A beta-barrel protein can present a binder with a broad, greasy sheet and few polar groups to steer by. The site considered here, on an outer membrane protein beta-barrel domain-containing protein, is mostly leucine, valine, isoleucine and tyrosine on strands, with a partly charged loop alongside. The problem is to fit the side chains of a 65-residue helical minibinder against that surface. All structures and outcomes described here are model predictions, not experimental results.

Target sequence: MRKIFPFILLGMSSSFVHADLASYLPEAKLKNANVSTLNAGAGITQQMAHLQGEWVNPYGIAYAKAGFFINGDNEPAGQVGFRYPVILSGTEKNGYYLGVYGGSLRSKATRNDDKVAYGGGVDLSYVWLNKERISTLSVGLGVGSELHDGNATILERKPLLQIAYTLSVGL

Starting binder: DEKEEAALTIIDGIIDLTFEMQEVQEEEEETDDDEEKEELEREFDELAVELMALMAELFNLVNED

A model of the two together, with the target as the first chain:
Amino acid sequence: MRKIFPFILLGMSSSFVHADLASYLPEAKLKNANVSTLNAGAGITQQMAHLQGEWVNPYGIAYAKAGFFINGDNEPAGQVGFRYPVILSGTEKNGYYLGVYGGSLRSKATRNDDKVAYGGGVDLSYVWLNKERISTLSVGLGVGSELHDGNATILERKPLLQIAYTLSVGL
Amino acid sequence: DEKEEAALTIIDGIIDLTFEMQEVQEEEEETDDDEEKEELEREFDELAVELMALMAELFNLVNED
């Protein structure tokens, strides 16, 4: 967690530093959204079952996931990410978000233990918002580290599809 | 507006590519032939490049003046 946190802040700060203030500032599309600022929940992200926290700010939704892979020895896993709204509709502000994520992407079994591939990706999400909860359906594409069992490669460095379902409730 | 409609078109493409990529992965799991598996892996990688291109196009469209 601590090693990932500075990278998220740098990424968000970098976006603001590179923008022309008048022309490139992200719209605060969530400024008046009827949803709790802090939300906690659970979900499934590809093969990871997890809990999560979500921070809804005027510019998007930041989140952290912590859980384990359900395909094998239940290796601990986590992700962090940010969702940027691209199309919102209605007074509920439901809609499509484009996002980035990083952390644990896959777990593969070896003779001795399971190994975890770390990496990052981009995703498209549809988010249902209301005062009490956030529901999210995501599809994403990431790239993770290669995994080996001895000299054999058991996961190559290639695109990894990620599908996620999450539900959070307001705190 | 025209910008929102263009964005929805890109989003439809992203969704369609995701389903196509899932189909390719399912076919790869069903085939026994190592040559066919390798071809399907190549097809998946090509679709992944297209998906990334659509994601980038959507990002650029949304951030246009």

The binder lays two helices across the sheet. Each mutant is built on the best design so far, called the baseline, and compared with it.

The first mutant combines F44→L, A48→L and N63→I on helix 2. In the starting binder, F44 rests on target P159, A48 meets target L141 and P159, and N63 grazes target Y84. The predicted outcome is a large loss of binding. The model cannot place this binder with confidence, so there are no new contacts to read. Losing a ring at 44 or crowding position 48 could be responsible, but the substitutions cannot be judged separately.

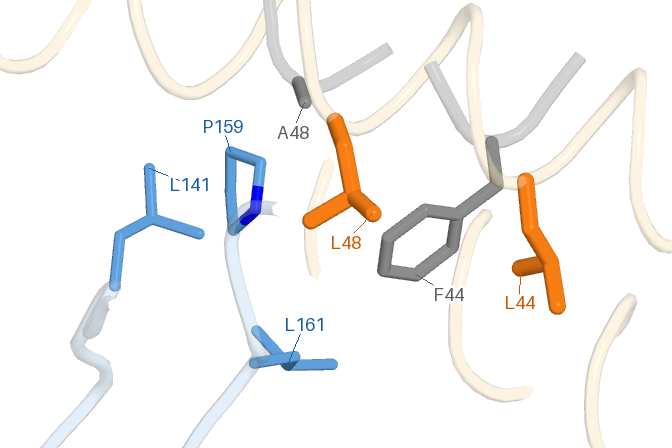
Binder A48→L and F44→L near target L141, P159 and L161, with old side chains gray, new ones orange and target residues blue. The close-ups each come from a single predicted structure, whose polar contacts are dashed; the text goes by what most predictions agree on, which may be fewer bonds.

Next come E4→R, A48→I and V62→I. Binder E4 lies against target I87, A48 against target L141 and P159, and V62 against target V86. The computed effect is strongly unfavorable, again without a reliable binding pose. Both mutants enlarge A48, which raises the suspicion that space is tight there, though neither isolates that change.

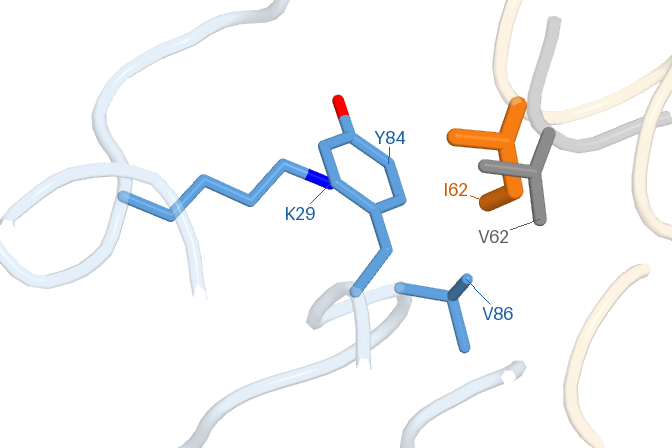
Binder V62→I with target K29, Y84 and V86.

Another mutant carries T18→A, V24→A and D65→N. Of these binder residues, only T18 consistently touches the target, at V139 and L161. In silico, affinity is on par with the baseline. A18 keeps V139 but no longer reaches L161, and the other two positions stay out of contact. The threonine's extra atoms appear dispensable.

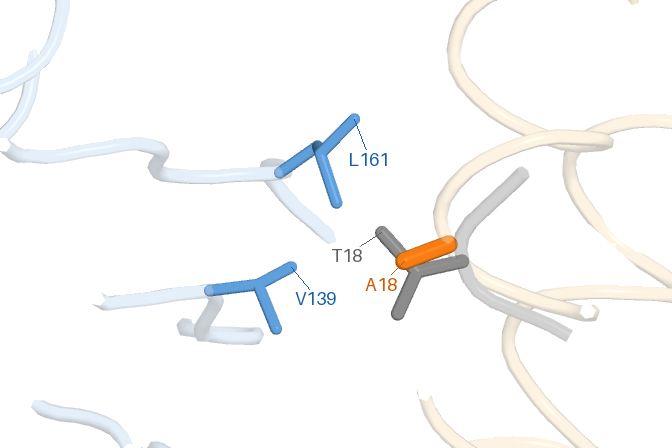
Binder T18→A with target V139 and L161.

I11→V shortens a helix 1 residue that sits on target Y96 and L124. Compared with the baseline, the mutant shows no real change in predicted affinity. V11 keeps both partners, although binder T18 loses target L161. A slightly smaller branched hydrophobe seems to cover this spot adequately.

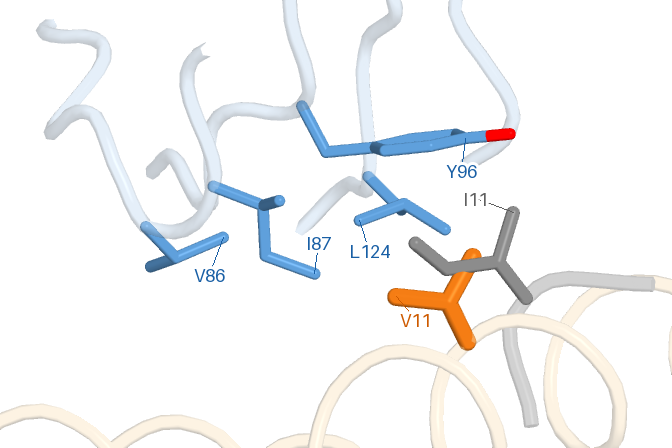
Binder I11→V with target V86, I87, Y96 and L124.

Q22→F replaces a polar helix 1 side chain that leans on target I163. The model says this strengthens the interface, and the mutant becomes the baseline. F22 spans target L161 and I163. Elsewhere, binder I11 gains target I87 and binder F44 gains target L161, which binder T18 gives up. Aliphatic side chains offer a glutamine amide no hydrogen bonds, so a ring that covers them is probably the better match.

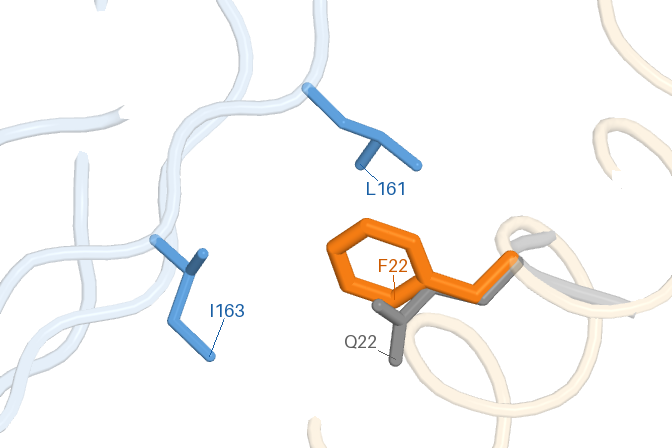
Binder Q22→F with target L161 and I163, the old binder laid onto the new pose.

E41→D shortens an acidic helix 2 residue that has no steady target contact in this baseline. The predicted outcome is no real change in binding. D41 forms a salt bridge with target K158, and binder F59 picks up target L10, but the substitution is not kept. An exposed ion pair may earn little because water already solvates both charges well.

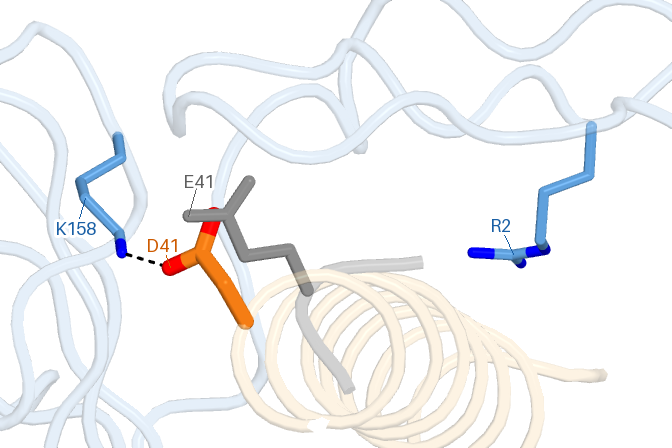
Binder E41→D with target R2 and K158.

T18→V exchanges a hydroxyl for a methyl at a binder position that now touches only target V139. The computed effect is neutral. V18 holds the same contact, and binder M52 gains target F5. Making a side chain greasier evidently need not help when it reaches no new surface itself.

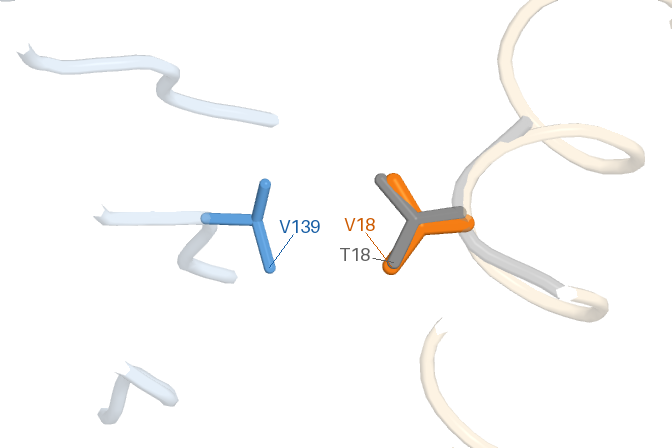
Binder T18→V with target V139.

I14→M, A56→E and N60→L are tried together. Binder I14 rests on target L124, while A56 and N60 have no stable partners. In silico, affinity falls far below the baseline. M14 still meets L124, E56 and L60 remain out of contact, and binder M52 adds target F5 and L9. These contacts do not explain the drop, and no one substitution can be blamed.

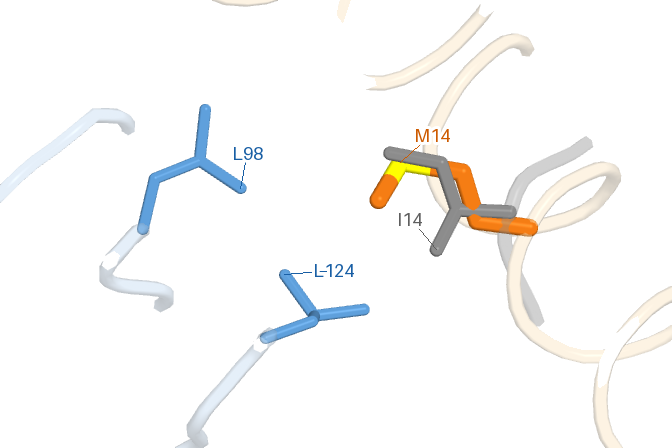
Binder I14→M with target L98 and L124.

M55→F alters a helix 2 residue lying across target V122, D123 and L124. Relative to the baseline, the mutant shows a gain in predicted affinity, and it is carried forward alongside F22. F55 retains those neighbors and extends to target L98. Binder I15 also gains target L124, while binder I11 lets go of target I87. A broad, rigid ring plausibly covers this part of the sheet better than flexible methionine, with less motion to give up on binding.

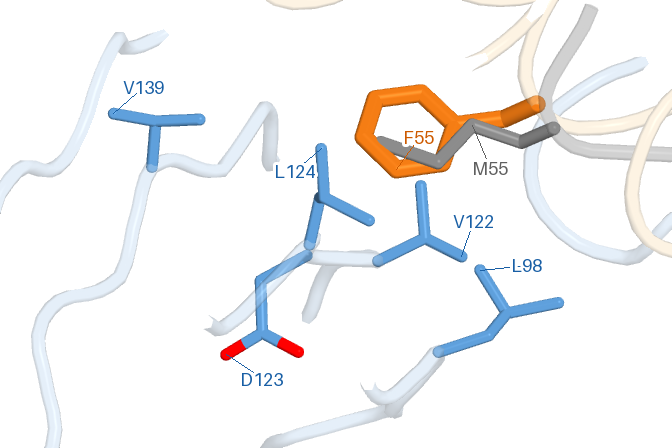
Binder M55→F with target L98, V122, D123, L124 and V139.

T18→S removes a methyl from the binder residue facing target V139. The model says the interface is about as strong as before, so the baseline stands. S18 still touches V139, but the pose shifts: binder D45 forms a salt bridge with target K158, binder A48 meets target L141, and binder F22 loses target L161. With alanine, valine and serine all tolerated, position 18 seems indifferent among small side chains.

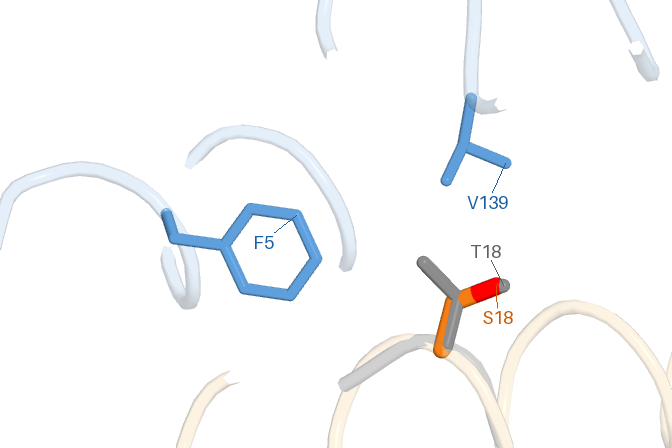
Binder T18→S with target F5 and V139, the old binder laid onto the new pose.

F59→Y adds a hydroxyl to a binder ring that sits on target L98. The predicted outcome is essentially unchanged binding. Y59 only brushes target I8 and L98, and its hydroxyl appears to find no useful partner.

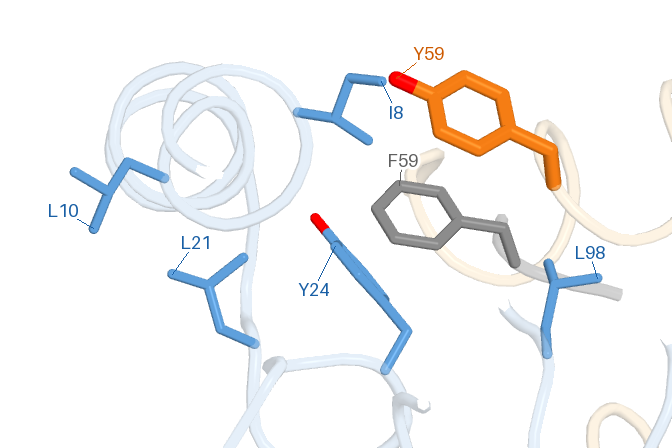
Binder F59→Y with target I8, L10, L21, Y24 and L98.

E57→A removes a charge from helix 2, at a position with no lasting target contact. The computed effect on binding is neutral. A57 is also out of contact, which likely explains why the change matters so little.

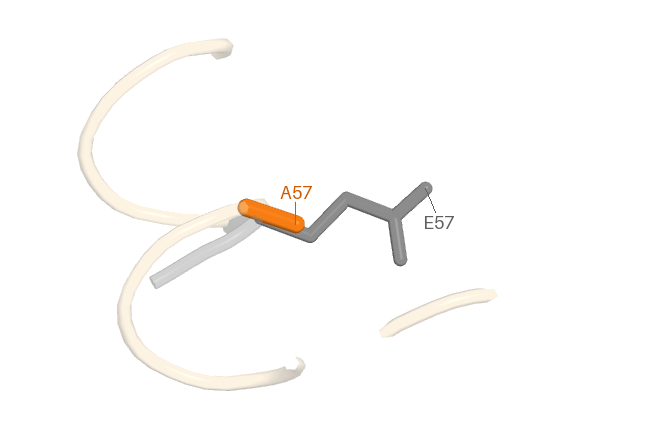
Binder E57→A, with no target residue close enough to draw.

E4→D, D45→N and N63→F arrive together. Binder E4 lies on target I87, D45 skims target P159, and N63 has no steady partner in this baseline. In silico, affinity improves, and all three substitutions enter the baseline. F63 settles against target Y84, while D4 only grazes target V86 and I87, and N45 still skims P159. Binder F59 gains target V122, and binder E41 sits near the like-charged target E156. The new aromatic pairing is an attractive explanation, but this mutant does not isolate it.

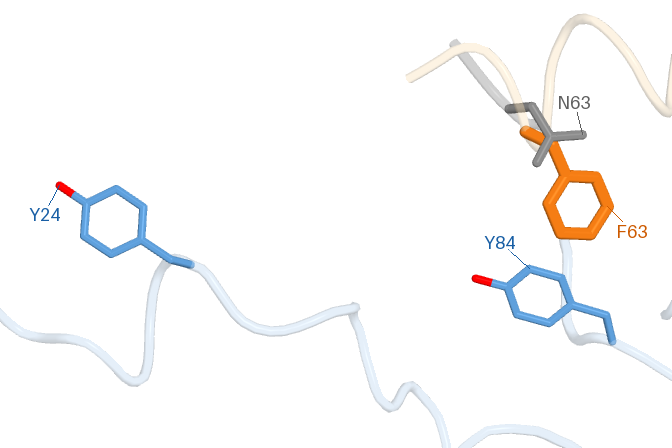
Binder N63→F with target Y24 and Y84.

D4→E restores the original binder residue where aspartate lightly touches target V86 and I87. Against the baseline, the mutant shows no change in predicted affinity, so D4 stays. E4 regains the fuller contact with I87 to no clear benefit. This reversion suggests that the preceding gain comes from F63, N45 or both.

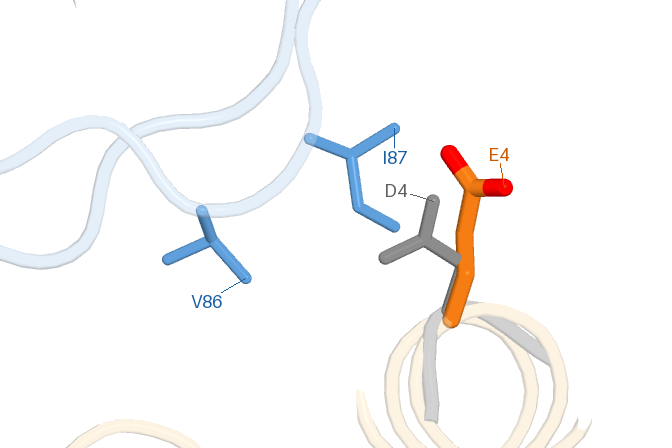
Binder D4→E with target V86 and I87.

L8→R puts a charge on helix 1, where the leucine contacts target I87 and Y96. The model says the interface holds at about the same strength. R8 keeps both neighbors, probably because arginine's hydrocarbon stem can stand in for leucine while its charged tip stays in water.

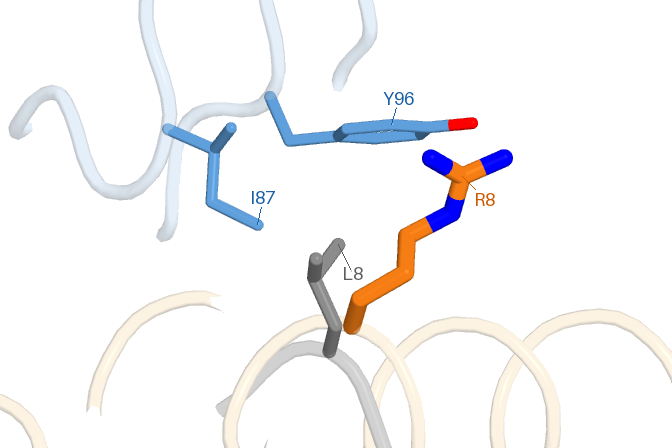
Binder L8→R with target I87 and Y96.

A6→M lengthens a helix 1 residue that makes no consistent contact with the target. The predicted outcome is no real change in binding. M6 finds no partner either, so its added hydrophobic surface presumably goes unused.

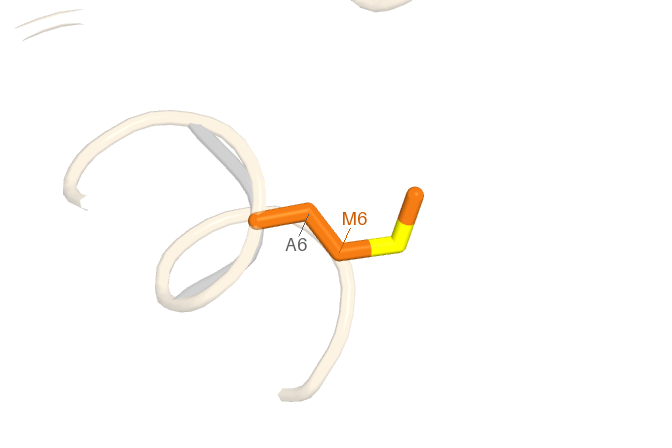
Binder A6→M, the old binder laid onto the new pose, with no target residue close enough to draw.

A48→Y places a large ring where the binder's alanine touches target P159. The computed effect is unfavorable, and the baseline is retained. Y48 reaches target L141 as well as P159, but binder M52 loses target V122. The ring may prop helix 2 away from the sheet. That reading also fits the earlier mutants with leucine or isoleucine here, although only tyrosine is tested alone.

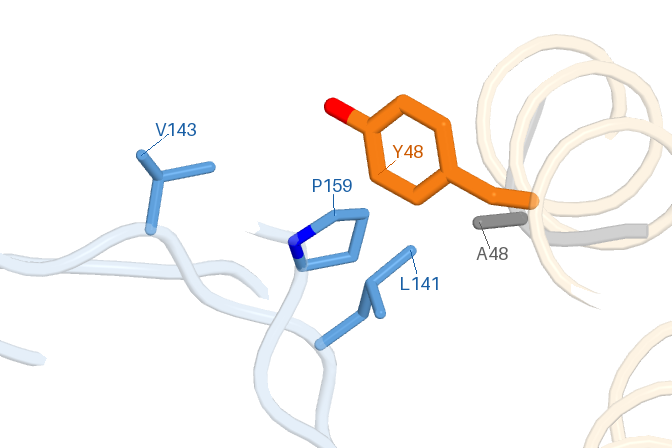
Binder A48→Y with target L141, V143 and P159.

The best design overall carries E4→D, Q22→F, D45→N, M55→F and N63→F. It is predicted to bind far better than the starting binder, with a confidently modelled interface.

Final binder: DEKDEAALTIIDGIIDLTFEMFEVQEEEEETDDDEEKEELEREFNELAVELMALFAELFNLVFED

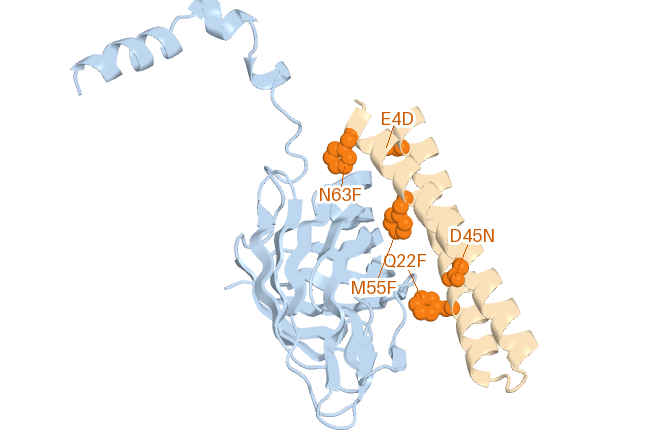
The final complex, with the target pale blue, the binder pale orange and side chains that differ from the start shown as orange spheres.

For this target, the predictions favor a continuous hydrophobic face with aromatic rings at selected positions. The clearest cases are binder F22 over target L161 and I163, and binder F55 across target L98 and V122 to L124. Binder F63 against target Y84 belongs to the favored design too, though its contribution is not separated from that of N45.

Around these rings, binder A7, L8, I11, I14 and I15 cover target I87, Y96 and L124, and binder M21 meets target L161. On helix 2, binder F44 and A48 lie at target P159, binder L51 and M52 cover target L141, binder L58 and F59 cover target L98, and binder V62 meets target Y84 and V86. The model accepts valine at binder position 11, arginine at 8, tyrosine at 59 and several small residues at 18.

The predictions argue against bulk at binder position 48, where alanine remains the preferred choice, and against combining I14→M, A56→E and N60→L. They show little reward for salt bridges to target K158 or for isolated changes away from the interface. Larger side chains are favored where they reach more of the target's hydrophobic sheet while the rest of the helix stays seated.